Engineer: The target is the HTH cro/C1-type domain-containing protein from Bacillota.
Target sequence: MDYKVQLNKRKTGENIYFLIEQSKYTREDVADYLQLASPRVIYDWENGTKMPSTENLFNLAKLFKVQIEDILAI
Starting nanobody, numbered, like the target, sequentially along the chain shown: QVQLAESGGGLVQAGGSLRLSCAASGRTKSISPDGWFRQAPGKERDFVAGISPFNAKTYYADSVKGRFTITRDNYKNTLYLQMDSLKPEDTAVYYCKGRWFDDVYKERERVWGQGTLVTVSS

Co-folded model of the target and the binder:
């Protein structure tokens, strides 16, 4: 019996943190790009308490010029 | 107290090569060095190369692509930067960066090394 792969919020958050830290963007810049009300949800993603939506993942991938699979972790 | 220590800098002629190393000291298992930055006199610290924590994907500034190679030895918790085909504009103090996650406060802290000077003469 095969089980579906489950995403790891903590490791995904570490990848998001890594990508932002390599960039010249602040968390406010990323929030503005994603049209978020504040950068608070970005900290929640980085800390692994929340997972970005599919739309936010797609746009993060575009912003950093990576694939969604480079952001998501298992 | 955790610190990162860079080594391998020096004076080299244009076209030459250097290999930088970055080792964590102290409570090293909680620190993951993952990137190299550089600062030329009078300029801001700029990204050079990074390696992703969980998929080992490497990233390079456009100015160094094809000339520099970042690698990581997870057993030694050591980060390397192989610098080939060096140019005078590569002259800078090179810094290693890592991060430490503070489980008590749920915060990440940036950890920087002291830097190693690379001078490329024409």
């Amino acid at each position: 019996m095969d089980y579906k792969v489950q995403l790891n919020k903590r490791k995904t958050g570490e990848n998001i943190y890594f990508l932002i830290e390599q960039s010249k963007y602040t968390r406010e810049d990323v929030a503005d790009y994603l049209q978020l009300a504040s950068p608070r949800v970005i900290y929640d993603w980085e800390n692994g308490t929340k997972m970005p939506s599919t739309e936010n993942l797609f746009n993060l991938a575009k912003l950093f010029k990576v694939q969604i699979e480079d952001i998501l972790a298992i | 107290q955790v610190q990162l220590a860079e080594s391998g800098g020096g004076l080299v002629q244009a076209g030459g090569s250097l290999r930088l190393s970055c080792a964590a000291s102290g409570r090293t298992k909680s620190i993951s060095p993952d990137g190299w930055f550089r600062q030329a006199p009078g300029k801001e610290r700029d990204f050079v190369a990074g390696i992703s924590p969980f998929n080992a994907k490497t990233y390079y500034a456009d100015s160094v692509k094809g000339r520099f190679t970042i690698t990581r030895d997870n057993y030694k918790n050591t980060l390397y930067l192989q610098m080939d085909s060096l140019k005078p504009e590569d002259t800078a103090v090179y810094y290693c960066k890592g991060r430490w996650f503070d489980d008590v406060y749920k915060e990440r802290e940036r950890v920087w090394g002291q830097g190693t000077l690379v001078t490329v003469s024409s």
Every structure and every effect on binding discussed here is computed, taken from the interface scoring of a structure prediction model, and none is measured.
The first round is p.Ser52Gly, in CDR2. What does the serine do, and what happens without it?

Analyst: Ser52 hydrogen-bonds to the target's Asn15 and packs against its Phe18, both on a helix. The substitution is predicted to be tolerated, with the score about level, so the starting design remains the incumbent. Gly52 only grazes Phe18 and loses the bond to Asn15. That bond probably contributes little here.

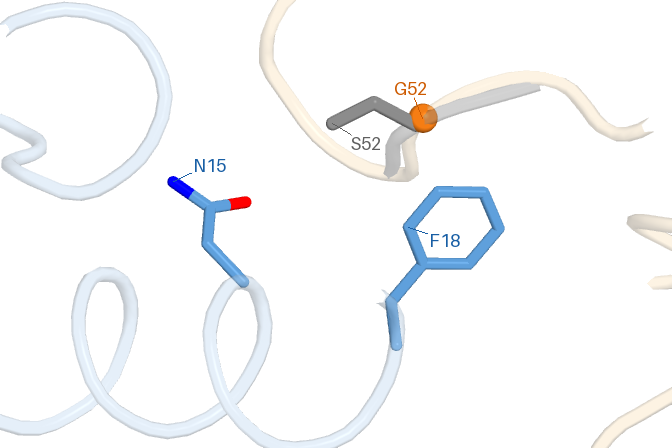
Close-up of p.Ser52Gly with target residues Asn15 and Phe18; the old side chain is gray, the new one orange and the target's residues blue. Throughout, dashed lines are the polar contacts of just the one model drawn; only those that persist from model to model count as bonds in the text.

Engineer: Next come two substitutions together: p.Phe54Tyr in CDR2 and p.Phe101Tyr in CDR3. Each adds a hydroxyl to an aromatic ring. What do the phenylalanines touch?

Analyst: Phe54 lies against the target's Lys11 and Glu14, while Phe101 has no steady contact. The pair is superior by the score and becomes the incumbent. Tyr54 keeps both neighbors and gains a hydrogen bond to Arg10; Tyr101 comes just within reach of Glu14. A polar group on an aromatic ring plausibly suits this charged surface, but the round cannot divide the credit.

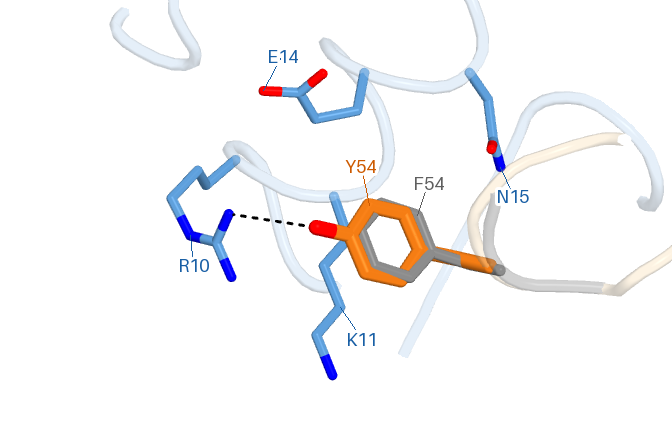
Close-up of p.Phe54Tyr with target residues Arg10, Lys11, Glu14 and Asn15.

Engineer: On that new incumbent, p.Tyr101Val and p.Arg110Lys are made together, both in CDR3. Lysine keeps the positive charge at 110. Is that enough?

Analyst: Arg110 forms a salt bridge with the target's Glu21 and packs on it, despite lying near the like-charged Arg27. Tyr101 has only its slight contact with Glu14. Predicted affinity falls sharply, and the incumbent stays. Neither new side chain is placed with confidence, so the contacts cannot say which substitution does the harm. Since lysine preserves the charge, a lost charge is not the explanation.

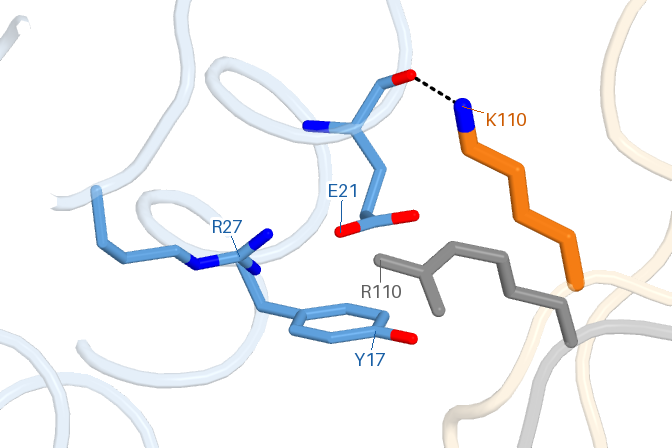
Close-up of p.Arg110Lys with target residues Tyr17, Glu21 and Arg27.

Engineer: Now p.Asn55Leu, in CDR2, trades a polar side chain for a greasy one. What is Asn55 doing?

Analyst: Its side chain hydrogen-bonds to the backbone of the target's Asp70. The substitution is inferior by the score, and the incumbent is unchanged. Leu55 still packs on Asp70 but cannot make that bond, and elsewhere the salt bridge between the binder's Asp46 and the target's Lys24 disappears. A hydrophobic side chain is probably a poor partner for an acidic residue.

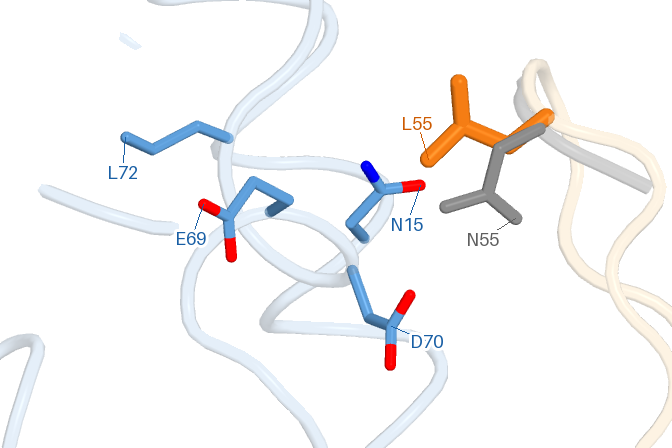
Close-up of p.Asn55Leu with target residues Asn15, Glu69, Asp70 and Leu72.

Engineer: Back to position 52, with p.Ser52Lys. The serine again bonds to Asn15 and packs on Phe18. Can a long, charged side chain take its place?

Analyst: It is predicted to be strongly damaging, and the incumbent holds. Lys52 packs on the target's Tyr17 instead, and the whole binder sits differently. The likely reason is size: a long side chain does not fit where a small one did.

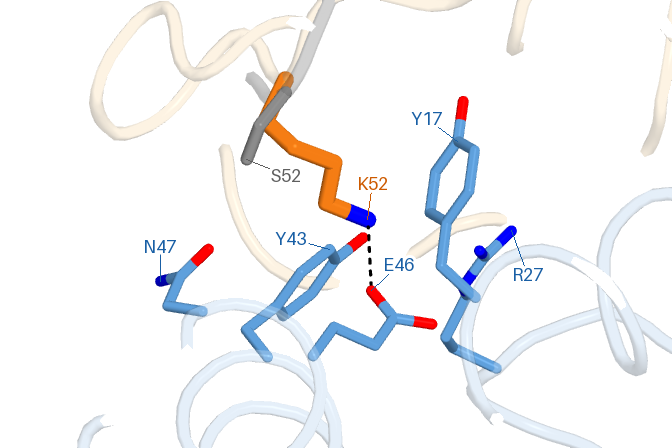
Close-up of p.Ser52Lys, the old binder laid onto the new pose, with target residues Tyr17, Arg27, Tyr43, Glu46 and Asn47.

Engineer: The same serine is then replaced by an aromatic residue, p.Ser52Tyr. Does a large ring find more to hold?

Analyst: It finds more contacts, yet predicted affinity drops by a wide margin and the incumbent is kept. Tyr52 packs on Asn15, Phe18, Leu19 and Asp70 of the target. Meanwhile, the binder's Tyr59 no longer packs on Phe18, and its Lys97 loses the salt bridge with Glu21. The bulky ring probably crowds out neighbors that matter more.

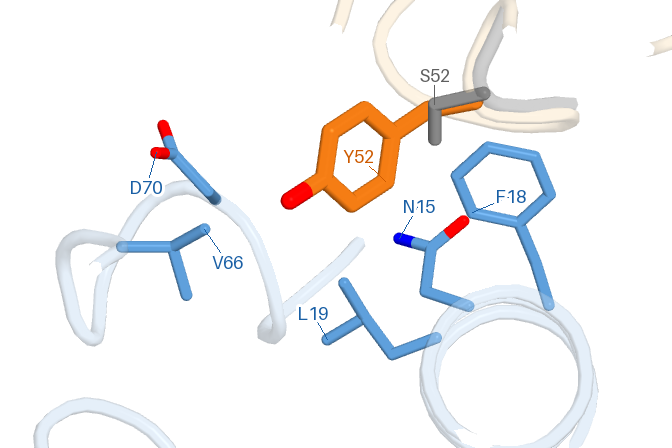
Close-up of p.Ser52Tyr with target residues Asn15, Phe18, Leu19, Val66 and Asp70.

Engineer: In CDR3, p.Arg108Met removes a charge. What does Arg108 hold on to?

Analyst: It has a salt bridge with the target's Glu14, packing on Tyr17 and a hydrogen bond to the backbone of Glu46. Even so, the substitution is superior by a large margin, and the methionine design becomes the incumbent. Met108 packs on Glu14 and Tyr17, and its backbone bonds to Asn47. Nearby, Tyr54 now bonds to Glu14, Asn55 to the side chain of Asp70, and Tyr101 packs on Arg10. An uncharged, flexible side chain may simply suit Tyr17 better, while the binder's Arg99 still answers the charge of Glu14.

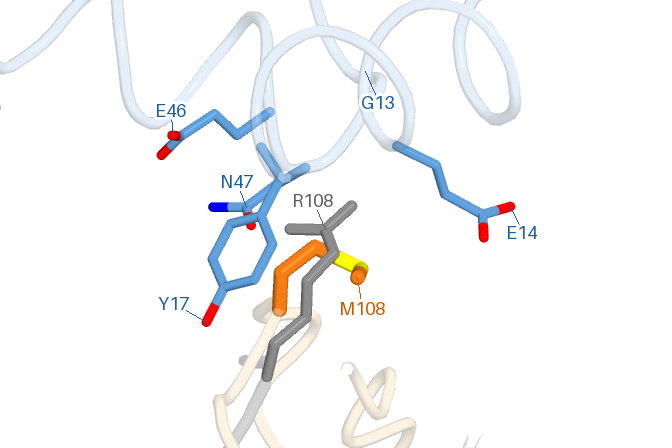
Close-up of p.Arg108Met with target residues Gly13, Glu14, Tyr17, Glu46 and Asn47.

Engineer: With Met108 in place, p.Tyr101Leu tests the CDR3 tyrosine by itself. It now packs on the target's Arg10. Would leucine serve as well?

Analyst: No, it is inferior by the score, and the incumbent stands. Leu101 packs on Asn47 instead of Arg10, and the backbone bond to Asn47 passes from Met108 to Lys106. An aromatic ring is probably the better partner for a charged arginine.

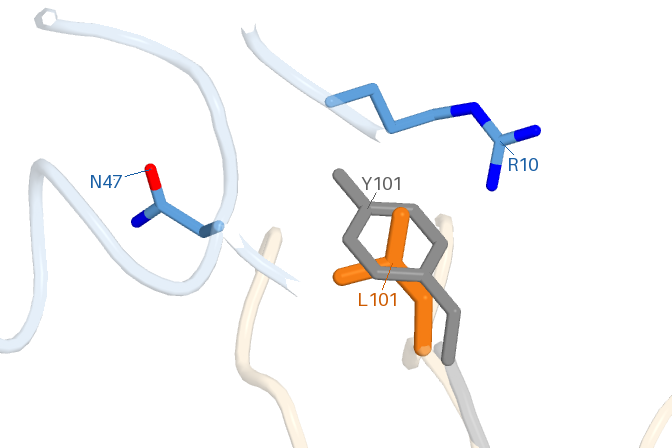
Close-up of p.Tyr101Leu with target residues Arg10 and Asn47.

Engineer: Another pair: p.Tyr54Glu in CDR2 and p.Arg99Lys in CDR3. What do the two residues share?

Analyst: They share Glu14 of the target. Tyr54 bonds to it and also packs on Lys11; Arg99 forms a salt bridge with it and packs on Tyr17. Together the substitutions are predicted to be damaging, and the incumbent remains. Lys99 keeps its predecessor's contacts, whereas Glu54 packs on Lys11 and Asn15 with its negative charge close to that of Glu14. Repulsion there is a plausible cause, though the two effects are not separated.

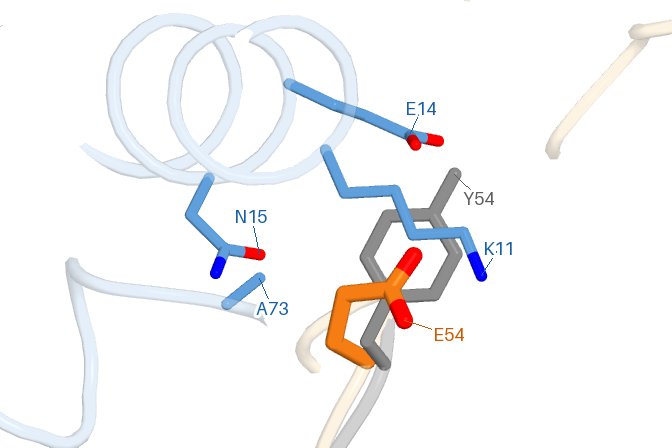
Close-up of p.Tyr54Glu with target residues Lys11, Glu14, Asn15 and Ala73.

Engineer: Then p.Ser52Asn and p.Arg110Gly go in together. Ser52 now only packs on Phe18. And Arg110?

Analyst: Its side chain has the salt bridge with Glu21, and its backbone bonds to Tyr17. Predicted affinity falls heavily, leaving the incumbent in place. Asn52 gains a bond to Asn15, and Gly110 keeps the backbone bond, but the salt bridge is gone. So are Pro53's packing on Phe18 and Asn55's bond to Asp70. Losing the charge opposite Glu21 is a likely contributor, not a proven one.

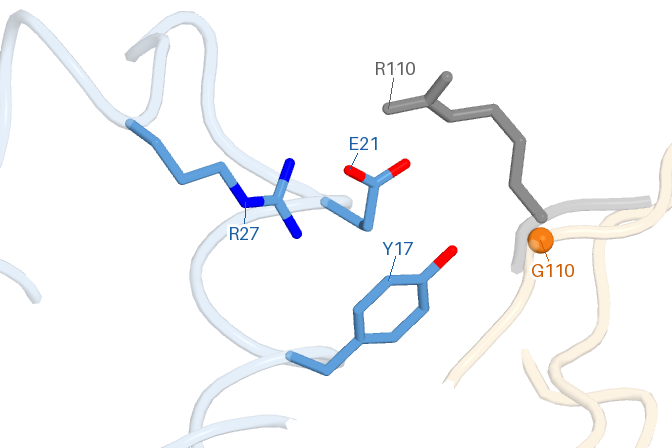
Close-up of p.Arg110Gly with target residues Tyr17, Glu21 and Arg27.

Engineer: Consider p.Tyr59Met, in CDR2. The tyrosine packs on the target's Phe18, Leu19, Gln22 and Val66. Methionine is also hydrophobic; does that suffice?

Analyst: By the score it is inferior, and the incumbent carries on. Met59 still packs on Phe18, Leu19 and Gln22 but no longer on Val66. A slimmer side chain without a ring probably covers this greasy patch less well.

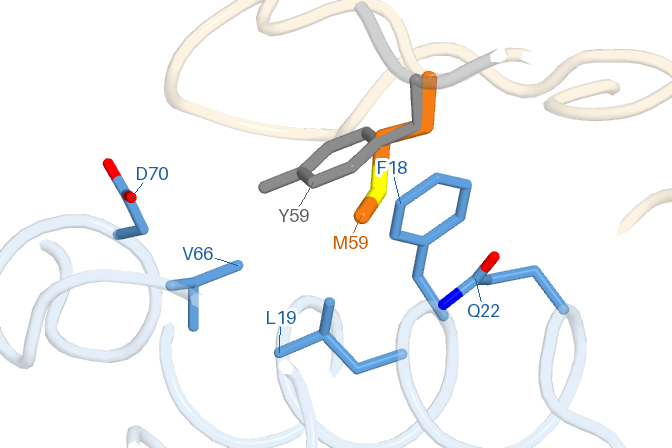
Close-up of p.Tyr59Met with target residues Phe18, Leu19, Gln22, Val66 and Asp70.

Engineer: Two CDR2 substitutions follow: p.Gly50Met and p.Asn55Glu. Gly50 lies just at the edge of Phe18 and Gln22, and Asn55 bonds to Asp70. How do they fare?

Analyst: The pair is predicted to be severely damaging, and the incumbent is retained. Met50 packs on Phe18 and Glu21, Glu55 has only a faint contact with Lys11, and the binder shifts. The salt bridge between the binder's Lys57 and Asp70 is lost. Added bulk at 50 and a negative charge near Asp70 could each contribute; the round does not tell them apart.

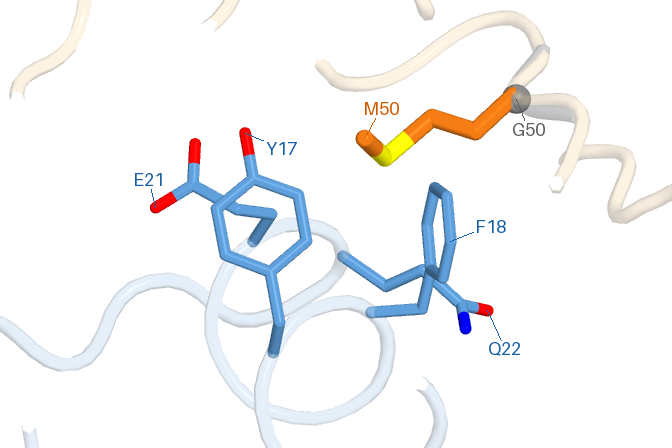
Close-up of p.Gly50Met, the old binder laid onto the new pose, with target residues Tyr17, Phe18, Glu21 and Gln22.

Engineer: What about p.Tyr54Leu with p.Met108Phe? Tyr54 packs on Lys11 and Glu14 and bonds to the latter; Met108 packs on Glu14 and Tyr17, with its backbone bonded to Asn47.

Analyst: Predicted affinity falls, and the incumbent is not replaced. Leu54 turns to Asn15, Asp70 and Ala73. Phe108 keeps its packing but not the backbone bond. Leucine cannot hydrogen-bond to Glu14 through its side chain, which may explain part of the loss; the share due to Phe108 is unknown.

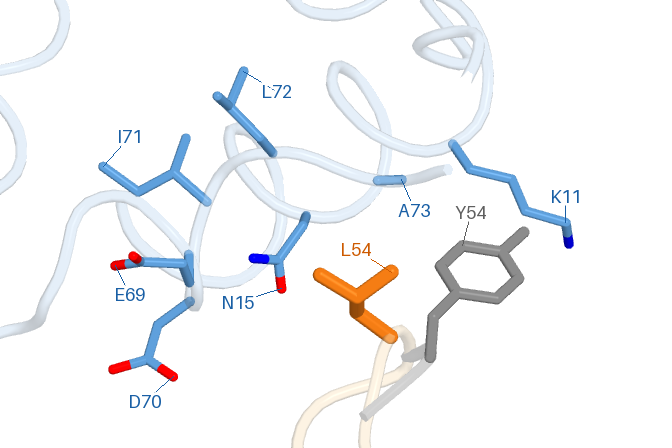
Close-up of p.Tyr54Leu with target residues Lys11, Asn15, Glu69, Asp70, Ile71, Leu72 and Ala73.

Engineer: In CDR3, p.Glu107Met removes a negative charge beside Met108. Does Glu107 touch much?

Analyst: Only the fringe of the target's Asn47. The substitution is predicted to be tolerated, with no real change, so the incumbent stays. Met107 has the same marginal contact, which fits a position with little role in binding.

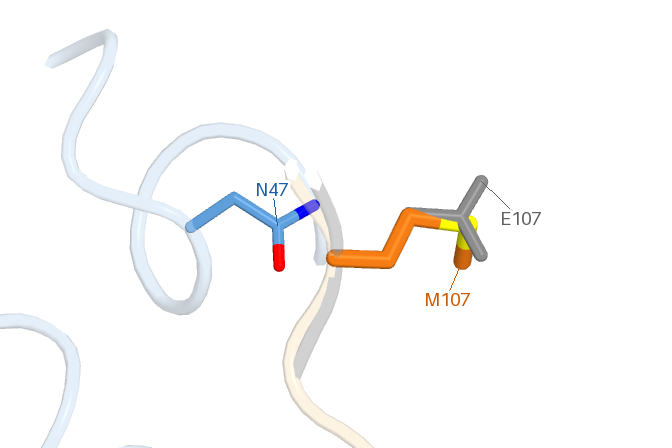
Close-up of p.Glu107Met with target residue Asn47.

Engineer: Next, p.Ser52Glu is paired with p.Arg99Gly. Ser52 packs on Phe18; Arg99 has its salt bridge with Glu14 and packs on Tyr17. What results?

Analyst: A steep predicted loss, and the incumbent persists. Glu52 still packs on Phe18, but Gly99 has no steady contact with the target. Losing the positive charge opposite Glu14 probably hurts, though Glu52 may share the blame.

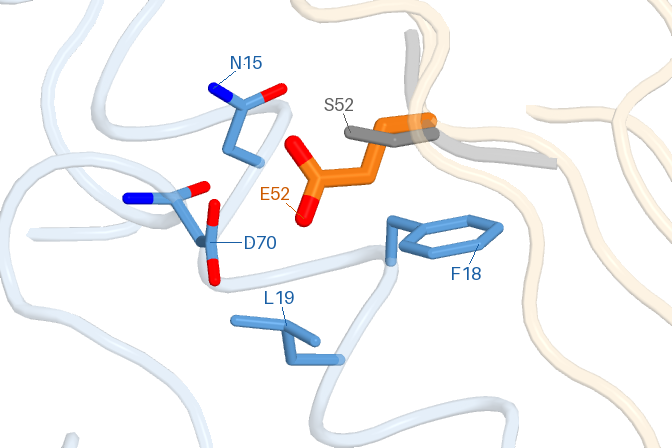
Close-up of p.Ser52Glu with target residues Asn15, Phe18, Leu19 and Asp70.

Engineer: Finally, p.Tyr59Gln puts a polar side chain where the tyrosine packs on Phe18, Leu19, Gln22 and Val66. Can hydrogen bonding make up for the ring?

Analyst: The substitution is predicted to be damaging, and the incumbent is unchanged. Gln59 bonds to Gln22 but gives up the tyrosine's packing, and Ser52 no longer packs on Phe18. A polar side chain is probably a poor match for this hydrophobic patch.

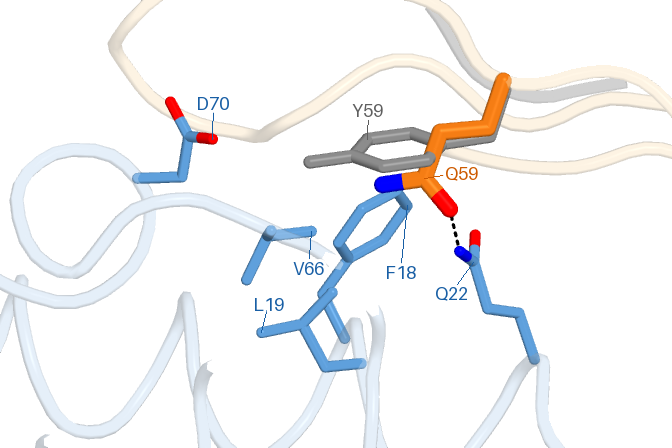
Close-up of p.Tyr59Gln with target residues Phe18, Leu19, Gln22, Val66 and Asp70.

Engineer: Which design stands at the end?

Analyst: The one carrying p.Phe54Tyr, p.Phe101Tyr and p.Arg108Met, predicted to be far better than the start. Whether it really binds is unknown.
Final design: QVQLAESGGGLVQAGGSLRLSCAASGRTKSISPDGWFRQAPGKERDFVAGISPYNAKTYYADSVKGRFTITRDNYKNTLYLQMDSLKPEDTAVYYCKGRWYDDVYKEMERVWGQGTLVTVSS

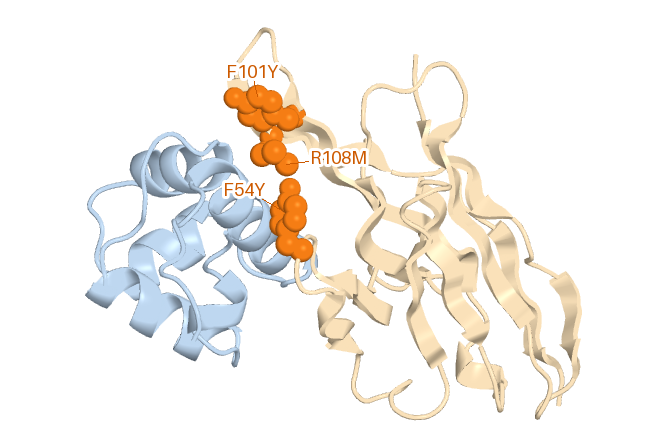
The whole final complex, with the target pale blue, the binder pale orange and the side chains that differ from the start shown as orange spheres.

Engineer: So what does this target want from a binder?

Analyst: The predictions favor a tyrosine at 59 over the hydrophobic patch of Phe18, Leu19 and Val66; neither methionine nor glutamine replaces it. They favor positive charge facing the target's acidic residues: Arg99 toward Glu14, Arg110 and Lys97 toward Glu21, Lys57 toward Asp70. Changes at 99 and 110 were only tried alongside others, and 97 and 57 were never changed, so that advice rests partly on contacts. Not every arginine is worth keeping, however: at 108, methionine against Tyr17 is strongly preferred.

Tyrosine looks best at 101, where leucine alone is worse, and probably at 54, where every change came with another. Position 55 favors asparagine, which can bond to Asp70; leucine is worse, and glutamate fared badly in a pair. Position 52 should stay small: glycine is tolerated, while lysine and tyrosine are strongly disfavored. Position 107 appears free to vary. The things to avoid are bulk at 52, a greasy side chain at 55 and, more tentatively, negative charge near Glu14 or Asp70.